Target, the ribosome-associated heat shock protein Hsp15 from Sphingomonadales: MRLDRFLFFIRLLKSRTQAQALLDQGRTRLDGRRVEKVSEPVRVGATITLPLRGAVRVIRVVSLPHRRGPAPEARACYEELGVDDPNGAA

Starting binder, a nanobody numbered sequentially along its chain: QVQLVETGGGLVQPGGSLKLSCAASGSTSGILQMGWYRQAPGKQRELVATMTSRGSTYSEDSVKGRFTISRDNAKNTVYLQMNSLKPEDTAVYYCNAIALGRGINYYWGQGTQVTVSS

The site is formed by target strands carrying T47, T49, V58, R60, E79 and L81, bordered by loops that include R29, D31, V44 and D84. Every structure and outcome here is computed, and none is measured. Each trial makes substitutions in the parent sequence, the best binder so far, which is replaced only when a variant is predicted to bind better.

## Trial 1

Problem: Binder T50, in CDR2, hydrogen bonds to target R60. What does T50W do?

Solution: Predicted binding is greatly reduced, and the model finds no reliable complex. Tryptophan removes the hydroxyl and probably needs more room than this position offers.

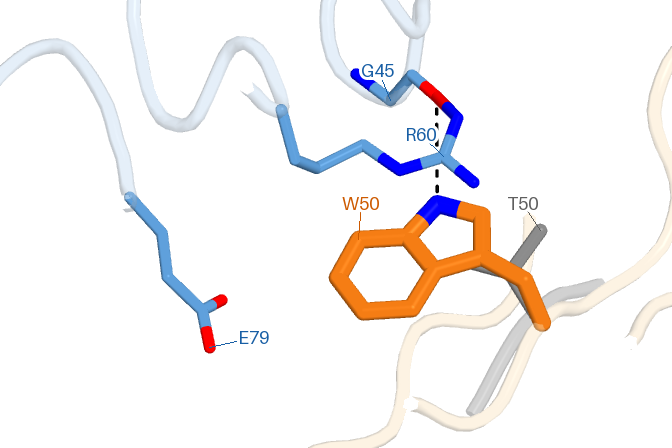
T50W near target G45, R60 and E79, with the old side chain gray, the new one orange and target residues blue. In every panel, a dashed line is a polar contact in that particular model; the discussion ignores those that don't recur across predictions.

## Trial 2

Problem: S56 in CDR2 hydrogen bonds to target R60 through both backbone and side chain. How does S56R fare?

Solution: It is a poorer predicted binder. The arginine forms a salt bridge with target E79 but loses the bonds to R60, apparently an unfavorable exchange.

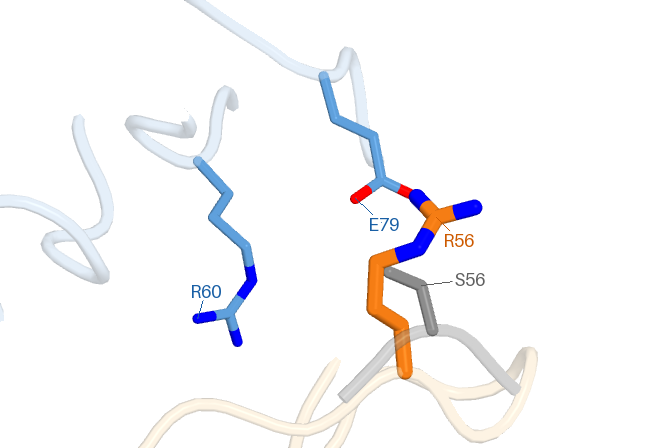
S56R with target R60 and E79.

## Trial 3

Problem: L32 in CDR1 rests against target V58, L81 and G82. What follows from L32F?

Solution: The variant is predicted to bind far worse, with no dependable placement on the target. Phenylalanine is also hydrophobic, so its larger, rigid ring is the likely difficulty.

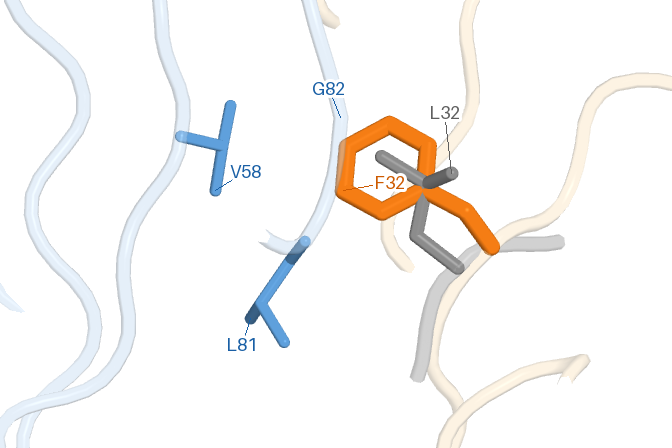
L32F beside target V58, L81 and G82.

## Trial 4

Problem: R54 in CDR2 forms a salt bridge with target E79 and a hydrogen bond to the backbone of E80. What is the effect of R54S?

Solution: Predicted binding is essentially unchanged, although serine only grazes E79. The arginine's bonds may add little because water competes for the same groups.

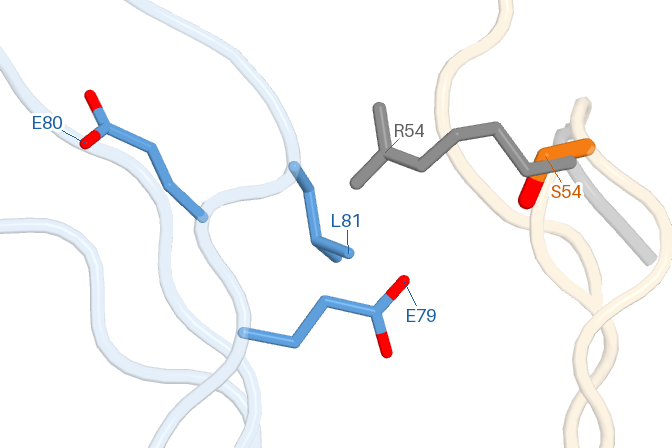
R54S near target E79, E80 and L81.

## Trial 5

Problem: In CDR3, L100 lies against target D84 and G103 just brushes it. How does L100G+G103R compare with the parent sequence?

Solution: It underperforms badly in silico. G100 has no lasting target contact, while R103 bonds to D84 through its backbone. Lost packing or an altered loop shape could be responsible, and the two substitutions cannot be separated.

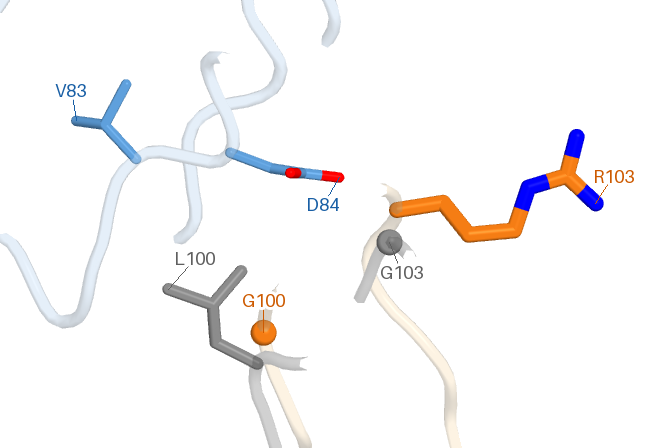
L100G+G103R with target V83 and D84.

## Trial 6

Problem: R54A leaves only a methyl group where the binder's arginine reaches target E79 and E80. What happens?

Solution: Affinity is expected to stay about the same. Alanine makes no persistent target contact, which supports the view that this salt bridge is dispensable.

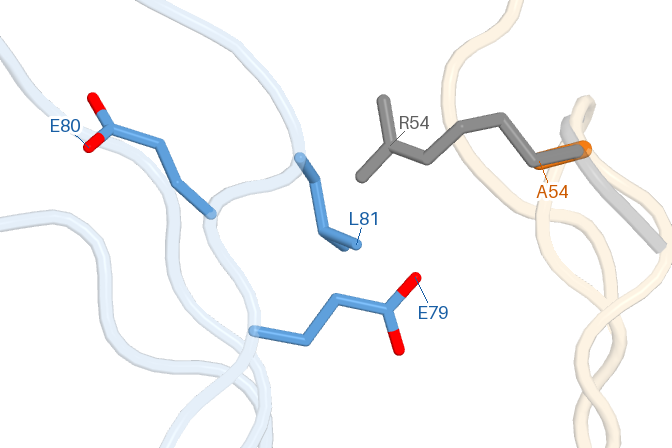
R54A near target E79, E80 and L81.

## Trial 7

Problem: Y106 in CDR3 packs against target R29 and G32 and hydrogen bonds to T49. What does Y106V do?

Solution: It is expected to reduce affinity sharply, and the binding geometry becomes uncertain. Valine has no hydroxyl and is probably too short to cover the same surface.

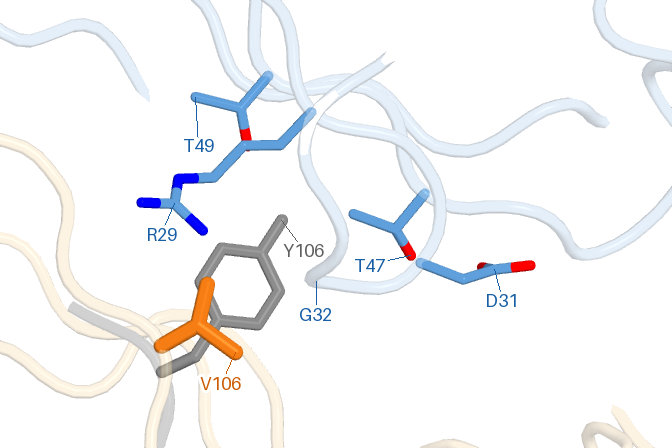
Y106V among target R29, D31, G32, T47 and T49.

## Trial 8

Problem: T52 in CDR2 packs against target L81, and Y106 contacts target R29, G32 and T49. How does T52G+Y106I fare?

Solution: This is a much poorer predicted binder, without a credible docked structure. Isoleucine shares valine's lack of a ring and hydroxyl, which may be explanation enough, though T52G could contribute.

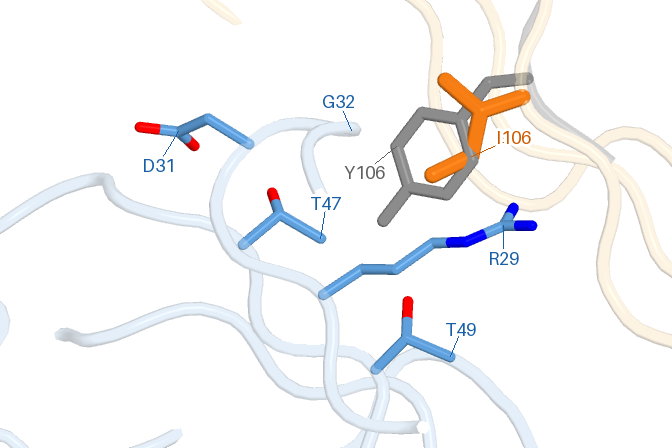
Y106I among target R29, D31, G32, T47 and T49.

## Trial 9

Problem: In CDR2, S56 bonds to target R60, while Y58 covers target V44 and G45 and bonds to the V44 backbone. What results from S56N+Y58V?

Solution: Predicted binding is reduced. N56 keeps the backbone bond to R60, but its side chain bonds to E79 instead. V58 of the binder packs against target V44, G45 and R60 without the tyrosine's hydrogen bond. Either loss could matter.

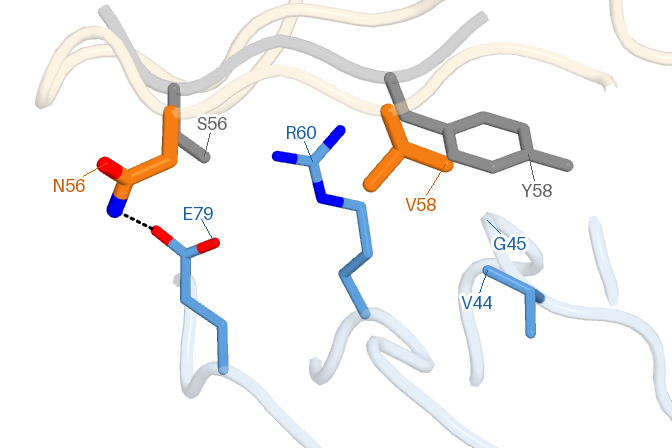
S56N+Y58V with target V44, G45, R60 and E79.

## Trial 10

Problem: Y58 contacts target V44 and G45, and L100 contacts target D84. What about Y58V+L100I?

Solution: The variant performs on a par with the parent sequence in silico. Both new residues preserve packing on their old partners. Binder Y106 gains contact with target D31 and a bond to T47, while binder Q33 loses its bond to T47. Tolerance of valine here points toward S56N as the problem in trial 9, although L100I might be compensating.

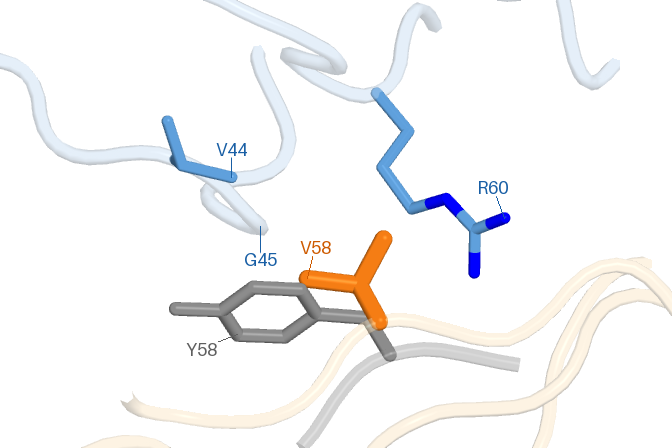
Y58V beside target V44, G45 and R60.

## Trial 11

Problem: Q33 in CDR1 bonds to target T47 and packs against L81, while R54 pairs with target E79. What does Q33Y+R54V do?

Solution: Predicted binding is severely reduced, and no trustworthy complex emerges. Since position 54 tolerates serine and alanine, crowding by the tyrosine is the likelier cause, but neither substitution is tested alone.

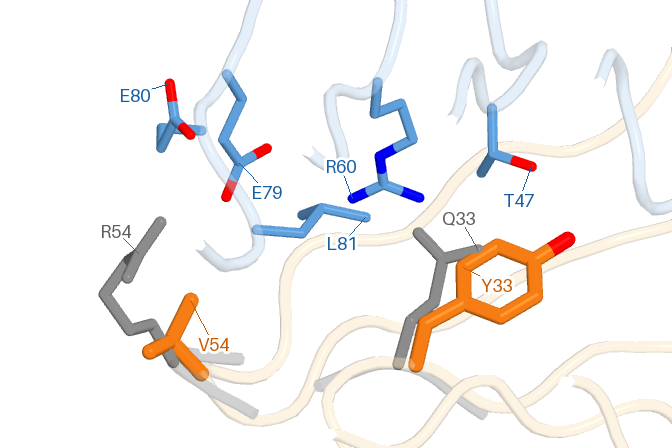
Q33Y+R54V with target T47, R60, E79, E80 and L81.

## Trial 12

Problem: L32 meets target V58, L81 and G82, and L100 meets target D84. How does making both polar, in L32Q+L100S, turn out?

Solution: The variant is predicted to bind much worse and cannot be placed with confidence. Glutamine seems ill suited to the hydrophobic patch, though the smaller side chain at 100 may also cost packing.

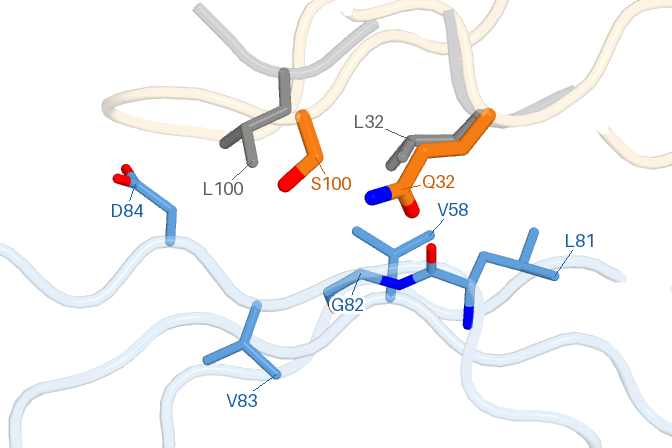
L32Q+L100S laid onto the parent's pose, with target V58, L81, G82, V83 and D84.

## Trial 13

Problem: Q33R puts a long, charged side chain where the binder's glutamine touches target T47 and L81. What is the outcome?

Solution: A large loss of affinity is expected, and the model settles on no reliable arrangement. Like tyrosine, arginine may be too big here, and it would bring positive charge near target R60.

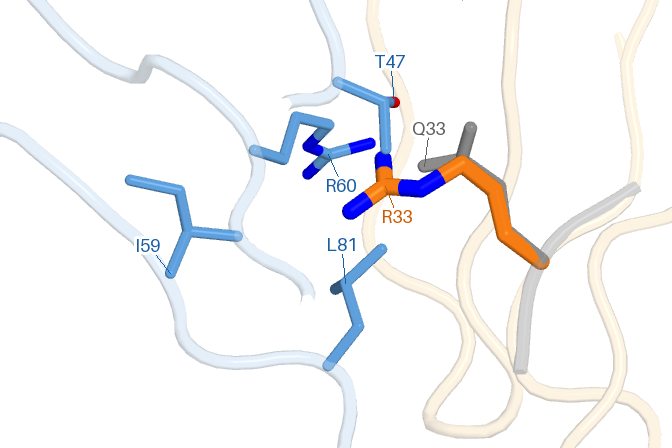
Q33R laid onto the parent's pose, with target T47, I59, R60 and L81.

## Trial 14

Problem: Y106 bonds to target T49 and lies against R29 and G32. How does Y106Q, which can also form hydrogen bonds, compare?

Solution: It underperforms by a wide margin in silico, with no convincing bound position. Together with the valine and isoleucine variants, this suggests that the site favors tyrosine's combination of a flat ring and a polar tip.

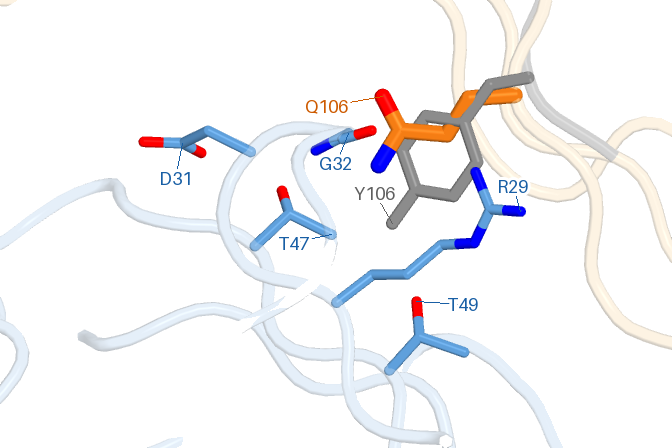
Y106Q among target R29, D31, G32, T47 and T49.

## Trial 15

Problem: In CDR3, A99 has no regular target contact and L100 packs against target D84. What does A99H+L100R do?

Solution: Predicted binding is improved, and the variant becomes the parent sequence. R100 retains the packing on D84 and adds a hydrogen bond to the backbone of target V83, while binder Y106 gains contact with target D31. H99 makes no stable contact. A long, positive side chain plausibly suits this acidic stretch, but the gain belongs to the pair.

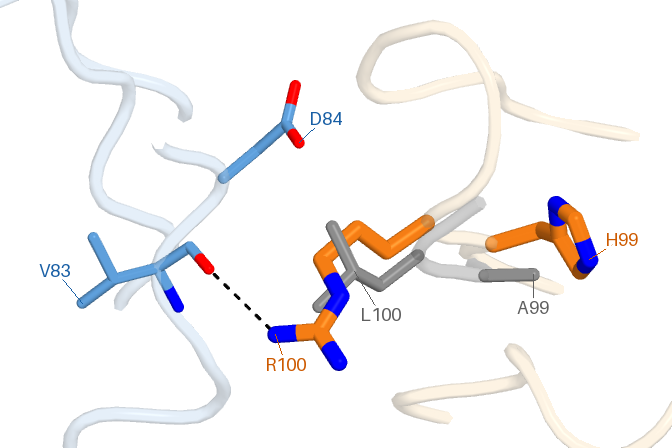
A99H+L100R with target V83 and D84.

## Trial 16

Problem: N105 in CDR3 has no consistent contact with the target. What is the effect of N105P?

Solution: The variant is predicted to bind better and is carried forward as the parent sequence. P105 packs against target A90. Nearby, binder I98 meets target V58, R100 pairs backbones with target D85, and the G103 backbone bonds to target R29. Binder L32 loses contact with target V58, T52 its packing on L81, and S56 its backbone bond to R60. Proline restricts the backbone and may hold CDR3 in a shape that fits the target.

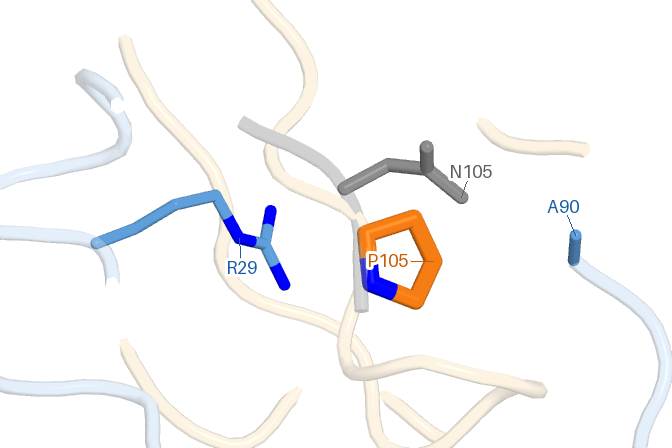
N105P with target R29 and A90.

## Trial 17

Problem: Q33 now bonds to target R60 and packs against L81, while H99 lightly touches target A89. What follows from Q33L+H99A?

Solution: This is a far poorer predicted binder. L33 keeps the packing but cannot bond to R60, and A99 has no firm contact. Binder S56 regains its backbone bond to R60, while R100 loses its pairing with target D85. Losing glutamine's amide is a plausible cause, although H99 may also support the loop.

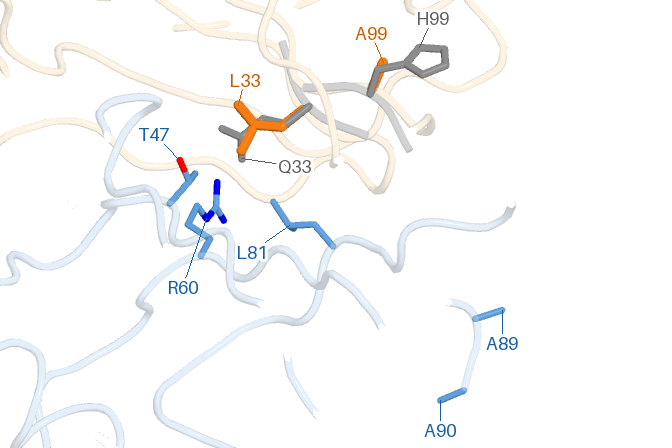
Q33L+H99A with target T47, R60, L81, A89 and A90.

## Trial 18

Problem: Y107 in CDR3 hydrogen bonds to the backbone of target A90. What does removing its hydroxyl with Y107F do?

Solution: Predicted binding is about the same, so the parent sequence stays. F107 packs against A90 instead. Binder T52, R54 and S56 recover contacts with target L81, E80 and R60 respectively, while Q33 loses its bond to R60. The hydroxyl appears optional.

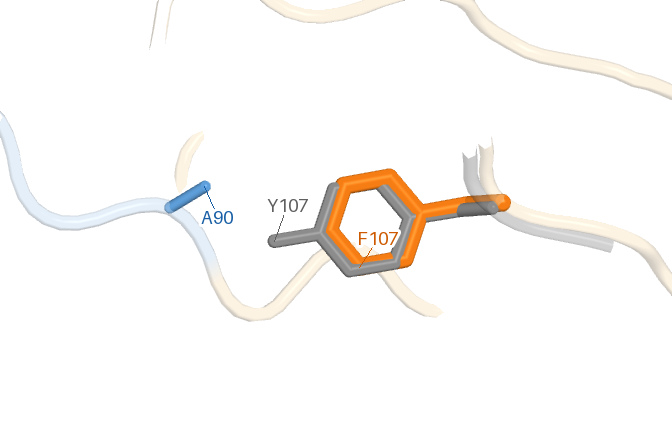
Y107F beside target A90.

## Trial 19

Problem: T52 now only skims target R60, E79 and L81. How does T52G fare?

Solution: It is expected to reduce affinity. Glycine makes no sustained contact, but such faint interactions hardly explain the result. Added flexibility in CDR2 is one possibility.

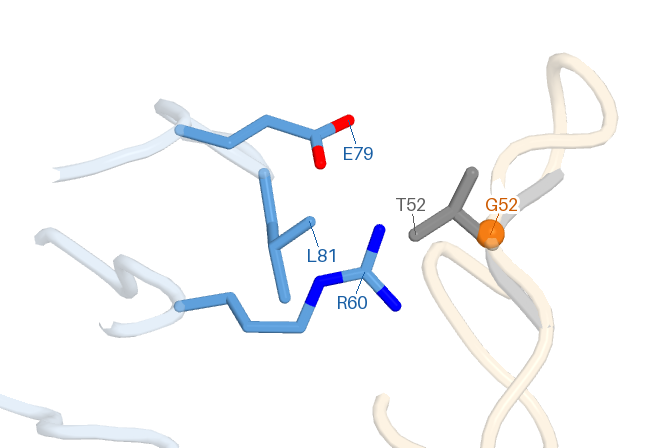
T52G near target R60, E79 and L81.

## The resulting design

The best design is the variant from trial 16, carrying A99H+L100R+N105P. It is predicted to bind far better than the starting nanobody, and its interface is modelled with confidence.

Final sequence: QVQLVETGGGLVQPGGSLKLSCAASGSTSGILQMGWYRQAPGKQRELVATMTSRGSTYSEDSVKGRFTISRDNAKNTVYLQMNSLKPEDTAVYYCNAIHRGRGIPYYWGQGTQVTVSS

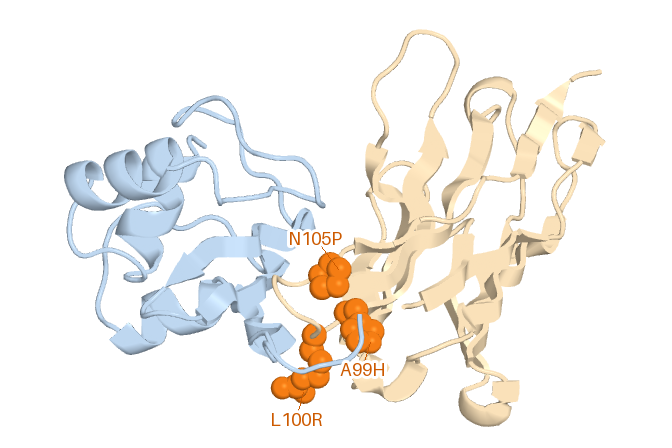
The final complex, with the target pale blue, the binder pale orange and side chains that differ from the start shown as orange spheres.

## What this target wants

Across the target's strands, the predictions favor a close fit: leucine at binder position 32 against target L81 and G82, glutamine at 33, and small hydroxyl side chains at 50 and 56 for target R60. They favor tyrosine at 106, packing against target D31 and G32 and bonding to T47 and T49. Binder I98 and I104 add hydrophobic packing around target V58, and framework Y37 bonds to target D31, though none of these three is varied.

Toward the target's acidic C-terminal stretch, the predictions favor H99 together with R100, and proline at 105, with the CDR3 backbone bonding to target R29, D84 and D85. They allow small residues at 54, phenylalanine at 107, and valine at 58 when paired with isoleucine at 100.

They argue against bulky rings at 32 and 50, arginine at 33, glycine at 52 and any tested replacement of Y106. They also disfavor trading the side-chain bond from binder position 56 to target R60 for a contact with E79.